The target is a flavin reductase-like, FMN-binding protein from Erythrobacteraceae.

Target sequence: MRHVAATVYAVTTTLDGQNYGIIATAVSSLSFDPPSLLACINRDASLHDPLTKAERFCINILGLSNRDVAEHFVSPDLDRFAVGDWKEHQGVPILQSAQSSLICTVADRHAFGTHTIFIGALIEASHREDATPLTYFDRNYIDISAAPERQRSA

Starting minibinder sequence: SSEKELEELFAEMLAEGVAEYREKKGASQKEAIEFIKKAAEAFEEMMRNGEIKSEEELEEAFEEFMEKMLQ

Computed backbone of the complex, before any changes:
């Protein structure tokens, strides 16, 4: 679905004192009662194996101000957590400036081919009212709030 | 590889599909999990059997799957 705009997430956890995280778009709300979410994580991702063992994870919904974090996370030779206002909360890394941070317990895991579907039961959420969402479209990060007046003033 | 790219696309489509299924059917958590398992089993079989070899075939098959699930 490269032609479909997608919300950008950083999915994070801590295992044995070490932080892990990836950028993901295959995240969805699963249920409202109980509140739960899913994340589809590639088996080759650095987060995958730690997350199969972790008790908790955070789904960080990224805003425009977090683009540098998203871009930094793709560098495998660098500390991914060196960029961004990360803090430990409830045993997992959360991005304080994120549009939202959704802390989950791992409720279930379901393997599918090269991915595992992780189901999280929501235990805490924080939200920022002043954030503009970071969006991924056609392999690029875009600002969907950018002024469209140049094309819509007619 | 092509197969890895198709599985990544499927994961994205599944996330969107479960959201649509919940919204339109008012699915409970149990029903949403059953939707996920049914989709995963069906598409893993179709990919293993060579029934889906391209993004276009995957998209068409997923649209048909969603039509059946939303009836």
């Amino acid at each position: 679905m490269r032609h479909v705009a997608a919300t950008v997430y950083a999915v994070t956890t801590t295992l044995d004192g070490q932080n892990y995280g990836i950028i993901a778009t295959a995240v969805s709300s699963l249920s409202f009662d109980p509140p739960s979410l899913l994340a589809c994580i590639n088996r080759d991702a650095s987060l995958h194996d730690p997350l199969t063992k972790a008790e908790r994870f955070c789904i960080n919904i990224l805003g425009l101000s977090n683009r540098d974090v998203a871009e930094h996370f793709v560098s495998p030779d660098l500390d991914r957590f060196a960029v961004g206002d990360w803090k430990e909360h409830q045993g997992v890394p959360i991005l304080q400036s994120a549009q939202s941070s959704l802390i989950c317990t791992v409720a279930d895991r379901h393997a599918f081919g090269t991915h595992t579907i992780f189901i999280g039961a929501l235990i805490e959420a924080s939200h920022r009212e002043d954030a503009t969402p970071l969006t991924y479209f056609d392999r690029n990060y875009i600002d969907i709030s950018a002024a469209p007046e140049r094309q819509r003033s007619a | 590889s092509s197969e890895k790219e198709l599985e990544e696309l499927f994961a994205e489509m599944l996330a969107e599909g479960v959201a649509e299924y919940r919204e339109k059917k008012g699915a409970s958590q149990k029903e949403a999990i059953e939707f996920i398992k049914k989709a995963a089993e069906a598409f893993e079989e179709m990919m293993r059997n060579g029934e889906i070899k391209s993004e276009e075939e995957l998209e068409e098959a997923f649209e048909e799957f969603m039509e059946k699930m939303l009836q």

All structures and outcomes here are computed predictions, not laboratory measurements.

Binder E8 hydrogen-bonds to target N42 and rests against H115, while binder F43 grazes target F112. Do the swaps E8R and F43L tend to improve or spoil binding?

Prediction: They seem to do neither. R8 loses the hydrogen bond and only brushes target H115, and L43 makes no lasting contact, suggesting that the old contacts are dispensable. The reference, meaning the best design so far, remains the starting sequence.

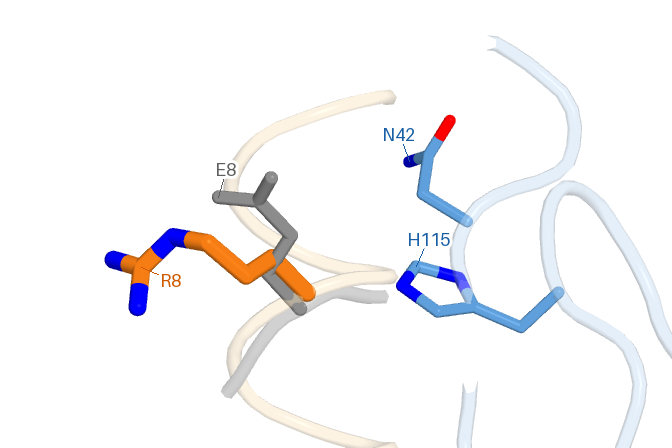
E8R beside target N42 and H115, with the old side chain gray, the new one orange and target residues blue. Each close-up shows one of several predicted models, with close polar atoms joined by dashes; some don't hold up in repeat predictions, and the text doesn't count them.

In the binder's third helix, E55 forms a salt bridge with target R2. Is binding increased, decreased or unchanged by E55Y?

Prediction: About unchanged, so the reference stays. Y55 finds no steady partner on the target. The lost salt bridge probably contributes little, as is common when water competes for both charges.

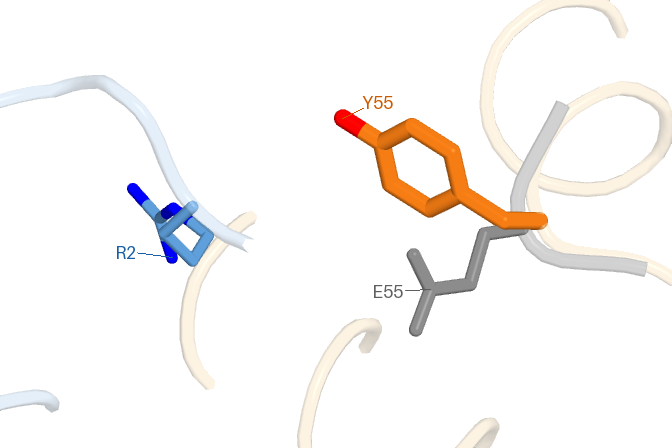
E55Y near target R2.

A11, in the binder's first helix, sits against target C40. I need a design at least as good as the reference. Does A11L clear that bar?

Prediction: Yes, and far surpasses it, becoming the new reference. L11 reaches target A26 and L38 as well as C40. The binder shifts, and its E7 replaces E8 against target H115. Leucine likely fills a nonpolar space that alanine's single methyl group leaves open.

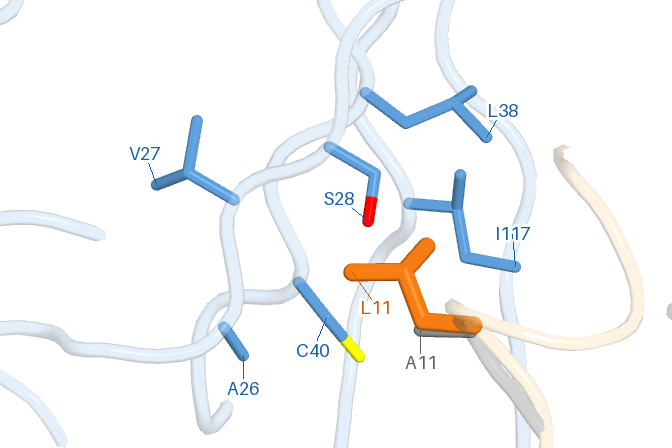
A11L among target A26, L38 and C40, with the old binder overlaid on the new pose.

Binder E5 grazes target R2, and I33, in the binder's second helix, lightly touches target F32, D108, H110 and I119. What is your best estimate: do E5Q and I33W strengthen, weaken or preserve binding?

Prediction: They preserve it, by this estimate, and neither is kept. Q5 has no stable contact. In a shifted pose, W33 hydrogen-bonds to target D108 and spreads over R109, H110, I117 and I119. Contacts lost at target T114 and H115 may offset that wider coverage.

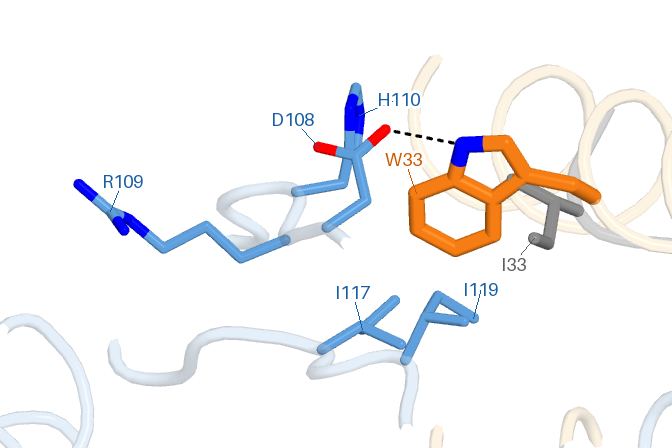
I33W beside target D108, H110, I117 and I119, with the old binder overlaid on the new pose.

Binder E5 brushes target R2, binder L11 nestles among target A26, L38 and C40, and binder K37 leans on target H110. Are E5R, L11E and K37F together favourable or unfavourable for binding?

Prediction: Strongly unfavourable, and the reference stands. The binder cannot be reliably placed on the target, so there are no new contacts to read. Burying a charge in leucine's nonpolar site is a plausible cause, though the other swaps may share the blame.

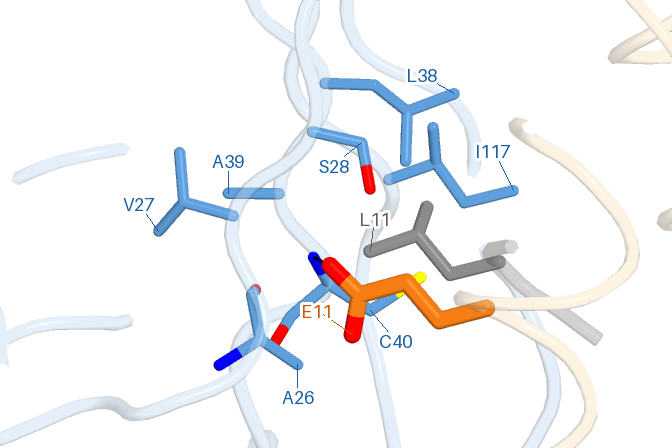
L11E with target A26, L38, C40 and I117.

Binder Q29 touches target F32 and D33, hydrogen-bonding to the latter's backbone, and binder I36 lies against target I119. Do Q29N and I36E tend to improve or spoil binding?

Prediction: They tend to spoil it badly, so the pair is dropped. N29 hydrogen-bonds to target S31, and binder E36 to target H110. The pose moves, and binder L11 loses target A26. The new bonds may come at the expense of overall fit, but this design alone cannot separate the swaps.

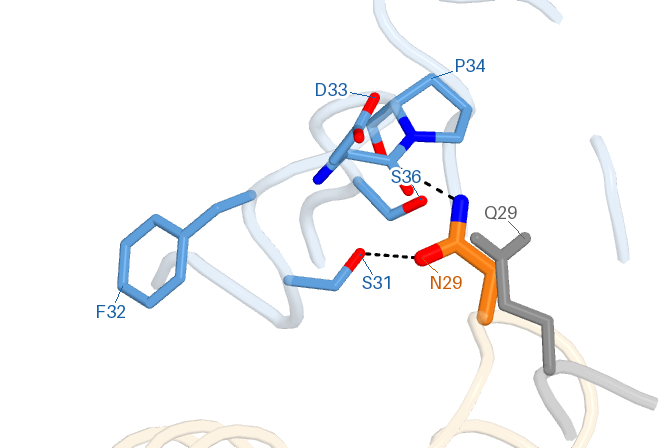
Q29N near target S31, F32, D33 and P34.

With binder I36 still against target I119 in the reference, is binding increased, decreased or unchanged by I36E alone?

Prediction: Increased, and this becomes the reference. E36 meets target L38 and hydrogen-bonds to H110, while a shift brings binder L11 onto target F112. Either the polar bond or the new seating could explain the gain. The comparison points to Q29N as the previous design's liability, perhaps because asparagine has a shorter reach.

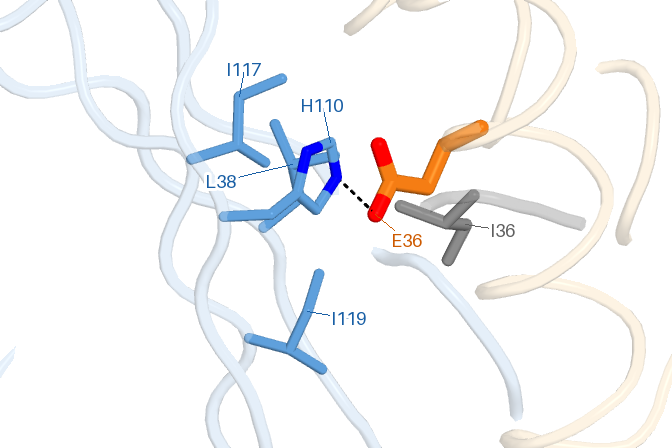
I36E among target L38, H110, I117 and I119.

V18, in the binder's first helix, rests on target L30. Does V18Q give a design at least as good as the reference?

Prediction: No, it falls far short and is set aside. No dependable bound arrangement emerges. With the present neighbouring side chains, a longer, polar residue may lack the room or the partners to make up for valine's nonpolar contact.

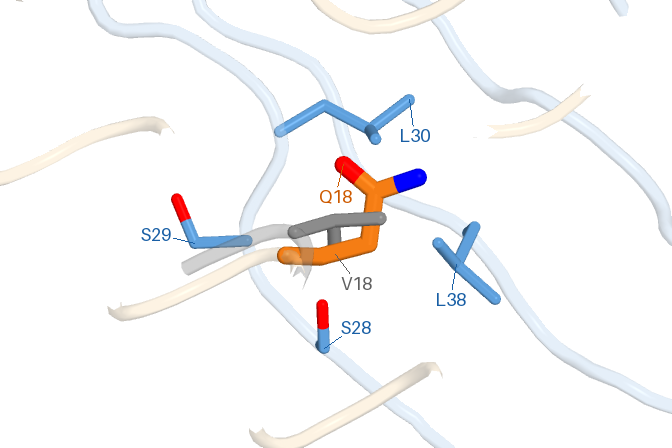
V18Q near target S28, S29, L30 and L38.

A40, in the binder's second helix, just reaches target H110, F112 and I117. Would you estimate that A40K strengthens, weakens or preserves binding?

Prediction: Weakens it greatly, by this estimate, so alanine stays. The modelled binder has no trustworthy placement. Lysine is probably too long and too charged for a position facing the ring of target F112.

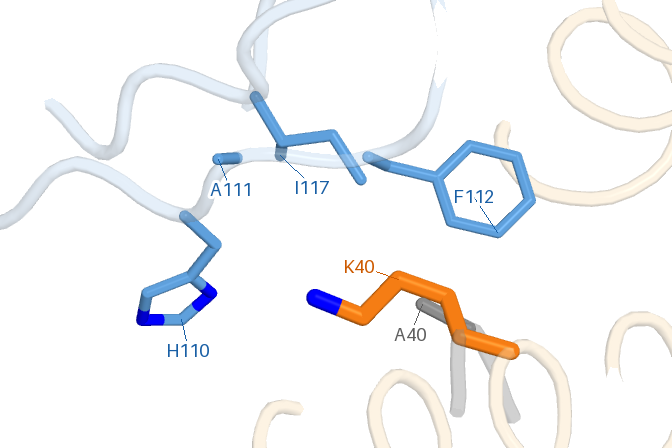
A40K beside target H110, F112 and I117.

Binder A15 touches target A26 and shares a backbone hydrogen bond with target S28, while binder E41 has no lasting contact. Are A15L and E41D favourable or unfavourable?

Prediction: Favourable, and both enter the reference. L15 keeps the backbone bond and extends across target A26, V27 and S28, whereas binder D41 has no steady partner in this design. Fuller packing by leucine, one helical turn from binder L11, is a plausible reason, although neither swap is tested alone.

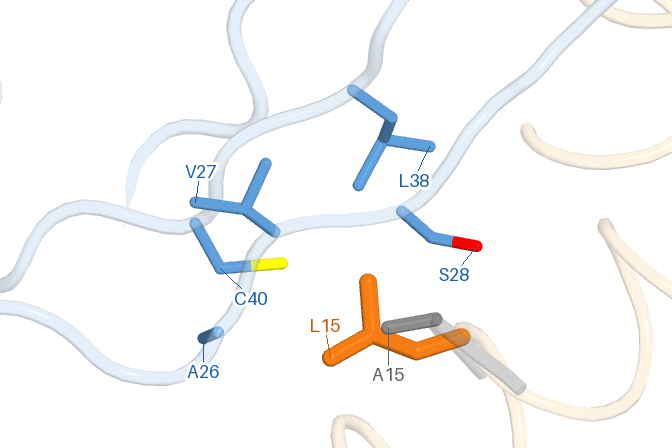
A15L along target A26, V27 and S28.

A19, in the binder's first helix, skims target S28 and S29. Does A19Q tend to improve or spoil binding?

Prediction: It tends to spoil it, and is not kept. Q19 gains a hydrogen bond to target S28, but binder R22 stops leaning on target L30, and binder A27 and Q29 lose backbone hydrogen bonds with target S31. The larger side chain may wedge this end of the interface apart.

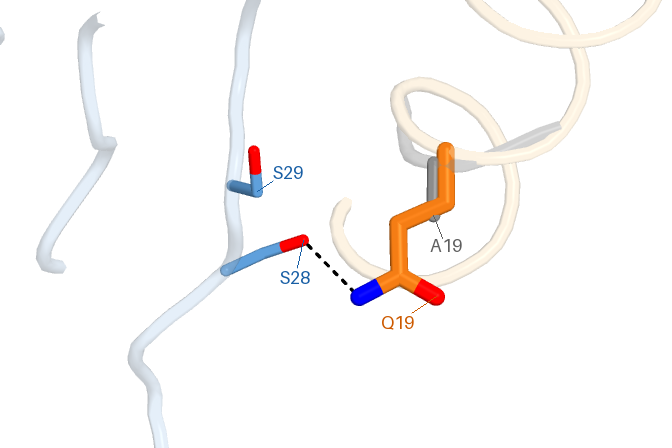
A19Q next to target S28 and S29.

Binder L15 covers target A26, V27 and S28, and binder A40 grazes target H110, F112 and I117. How would you classify binding after L15I and A40G: increased, decreased or unchanged?

Prediction: Decreased, so the reference holds. I15 keeps the same partners, and G40 brushes only target F112. Binder L11 loses target C40, and binder E44 loses its bond to the backbone of target G113. Isoleucine's branching may alter the fit, or glycine may loosen the helix.

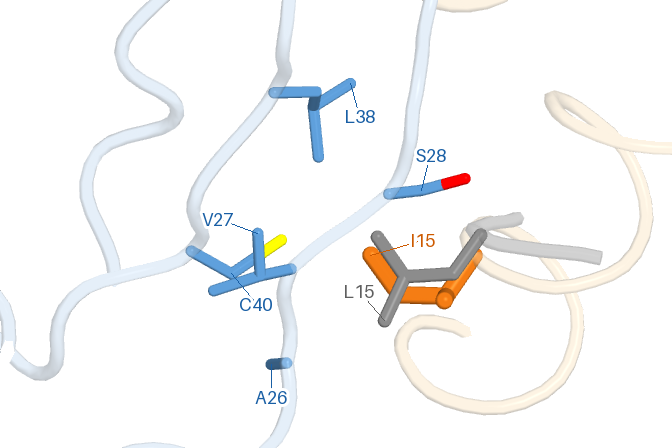
L15I beside target A26, V27, S28 and C40.

Binder V18 and A32 both contact target L30, while binder E36 touches target L38 and hydrogen-bonds to H110. With the reference as the bar, does a design with V18Q, A32M and E36V clear it?

Prediction: Yes, and surpasses it, so all three are carried forward. Q18 hydrogen-bonds to target S28 and the S29 backbone while lying against L30 and L38. Binder M32 stays on target L30, and binder V36 meets target I117. Since V18Q alone fares very poorly in an earlier reference, its value appears to depend on its surroundings. Binder L15, M32 or V36 may help seat it, but no single swap can take the credit.

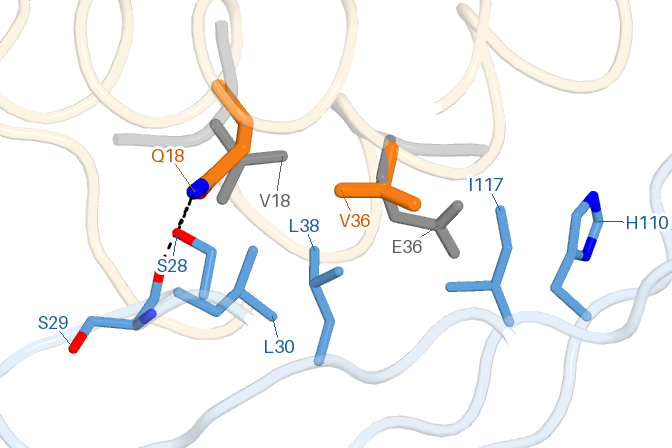
V18Q and E36V with target S28, S29, L30, L38, H110 and I117.

Binder E7 lies along target F112, G113 and T114, hydrogen-bonding to both the backbone and side chain of T114. By your best estimate, does E7Q strengthen, weaken or preserve binding?

Prediction: Preserves it, and the reference keeps E7. Q7 still touches target F112 and G113 and bonds to the T114 backbone. The negative charge and the bond to the threonine side chain therefore seem unnecessary.

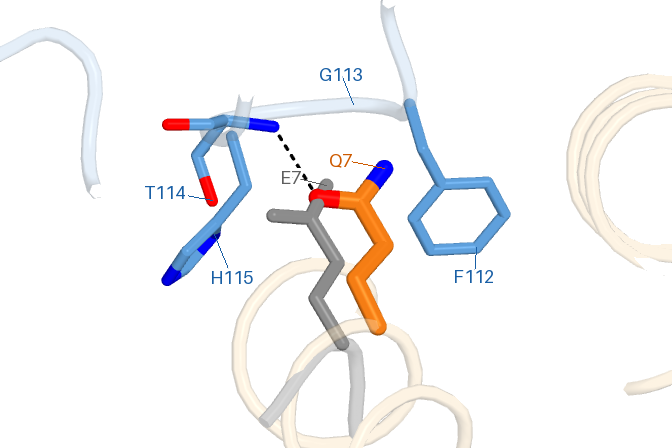
E7Q beside target F112, G113 and T114.

Binder E7 hydrogen-bonds to target T114, and binder L15 now sits against target A26, S28 and L38. Is the combination of E7Y and L15N favourable or unfavourable?

Prediction: Very unfavourable, and neither swap is adopted. Y7 touches target F112 and G113 but makes no bond to T114, and binder N15 retains only target S28. Binder L11 also loses target H115 and I117. The cost could come from losing a polar anchor, from placing an amide on a nonpolar patch, or both.

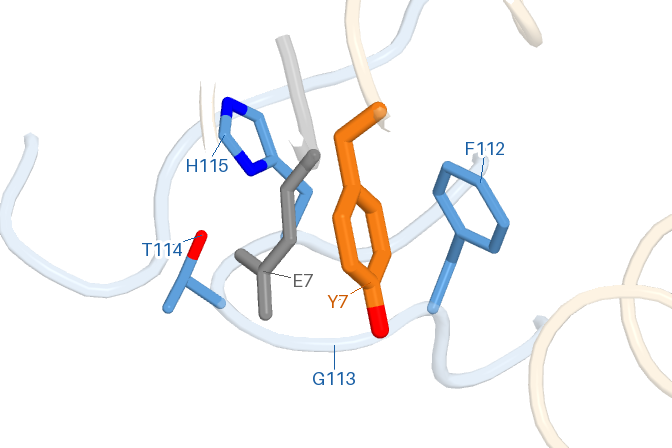
E7Y near target F112, G113 and T114.

Binder A40 now rests against target F112. Does A40E tend to improve or spoil binding?

Prediction: It tends to spoil it severely, leaving the reference in place. E40 adds a hydrogen bond to target H110, yet binder L11 loses target I117, and binder L15 and Q18 lose target L38. As with lysine, a long, charged side chain here probably keeps the helices from settling closely.

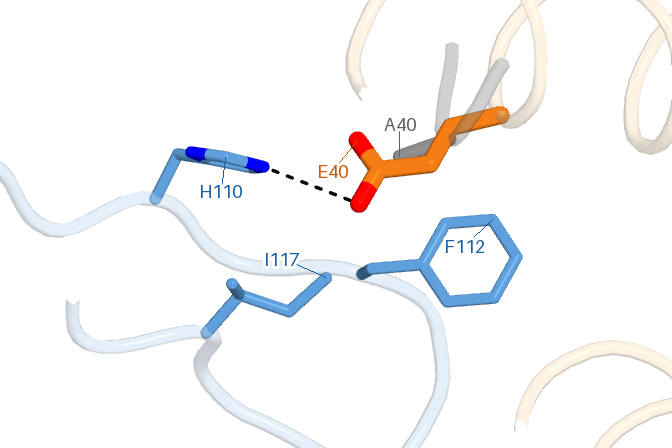
A40E among target H110, F112 and I117.

K4, near the start of the binder's first helix, makes only glancing contact with target N42. Does K4Y leave binding increased, decreased or unchanged?

Prediction: Essentially unchanged, so K4 remains. Y4 skims target N42, T114 and H115, and binder E8 gains a hydrogen bond to that histidine. At this edge of the interface, the ring likely buries too little surface to matter.

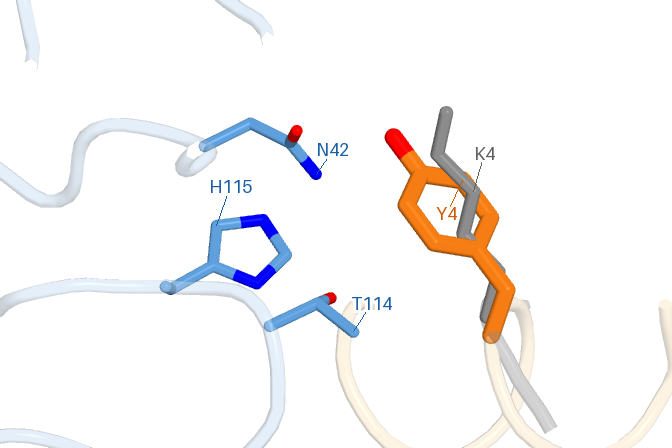
K4Y near target N42, T114 and H115.

M47, in the binder's second helix, leans on target F112. I need to at least equal the reference. Does M47I manage that?

Prediction: Yes, it roughly matches it, without replacing it. I47 only grazes target F112. The weaker contact may be tolerated because several other binder residues already surround that ring.

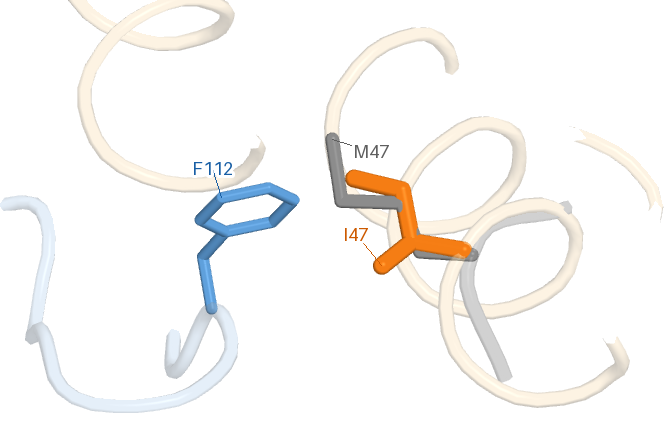
M47I beside target F112.

The best design overall carries A11L, A15L, V18Q, A32M, I36V and E41D. It is predicted to bind far better than the start, with a confidently modelled interface.

Final sequence: SSEKELEELFLEMLLEGQAEYREKKGASQKEMIEFVKKAADAFEEMMRNGEIKSEEELEEAFEEFMEKMLQ

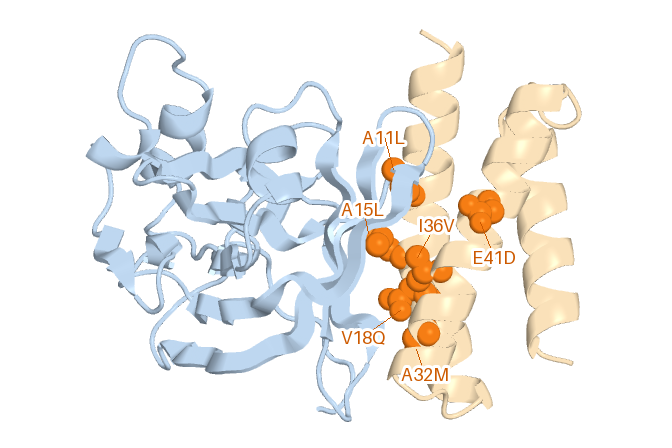
The final complex, with the target pale blue, the binder pale orange and side chains that differ from the start as orange spheres.

What, then, does this target want from a binder?

The predictions favour two helices laying nonpolar side chains across the target's strands. Leucine at binder position 11, against target C40, F112, H115 and I117, gives the clearest single gain. Leucine is also favoured at 15, beside target A26 and L38, though that evidence comes from paired swaps. Binder M32, I33 and V36 cover target L30, I119 and I117 respectively, and position 36 also accepts a glutamate that bonds to target H110. Binder F10, A40, E44 and M47 surround target F112, with alanine the best residue tried at 40.

Polar contacts flank this core. The predictions favour glutamate or glutamine at binder position 7 for the target's T114 backbone, and retain binder R22 and Q29 along target S29 to S36. Glutamine at binder position 18 is favoured only in company with the later neighbouring swaps.

They disfavour long, charged residues at binder position 40 and glutamine at 19, probably asparagine at 29, and, less certainly, polar replacements for the leucines at 11 and 15. Swaps at 4, 8, 43, 47 and 55 make little predicted difference. An added hydrogen bond is not expected to help when it disturbs the packing around it.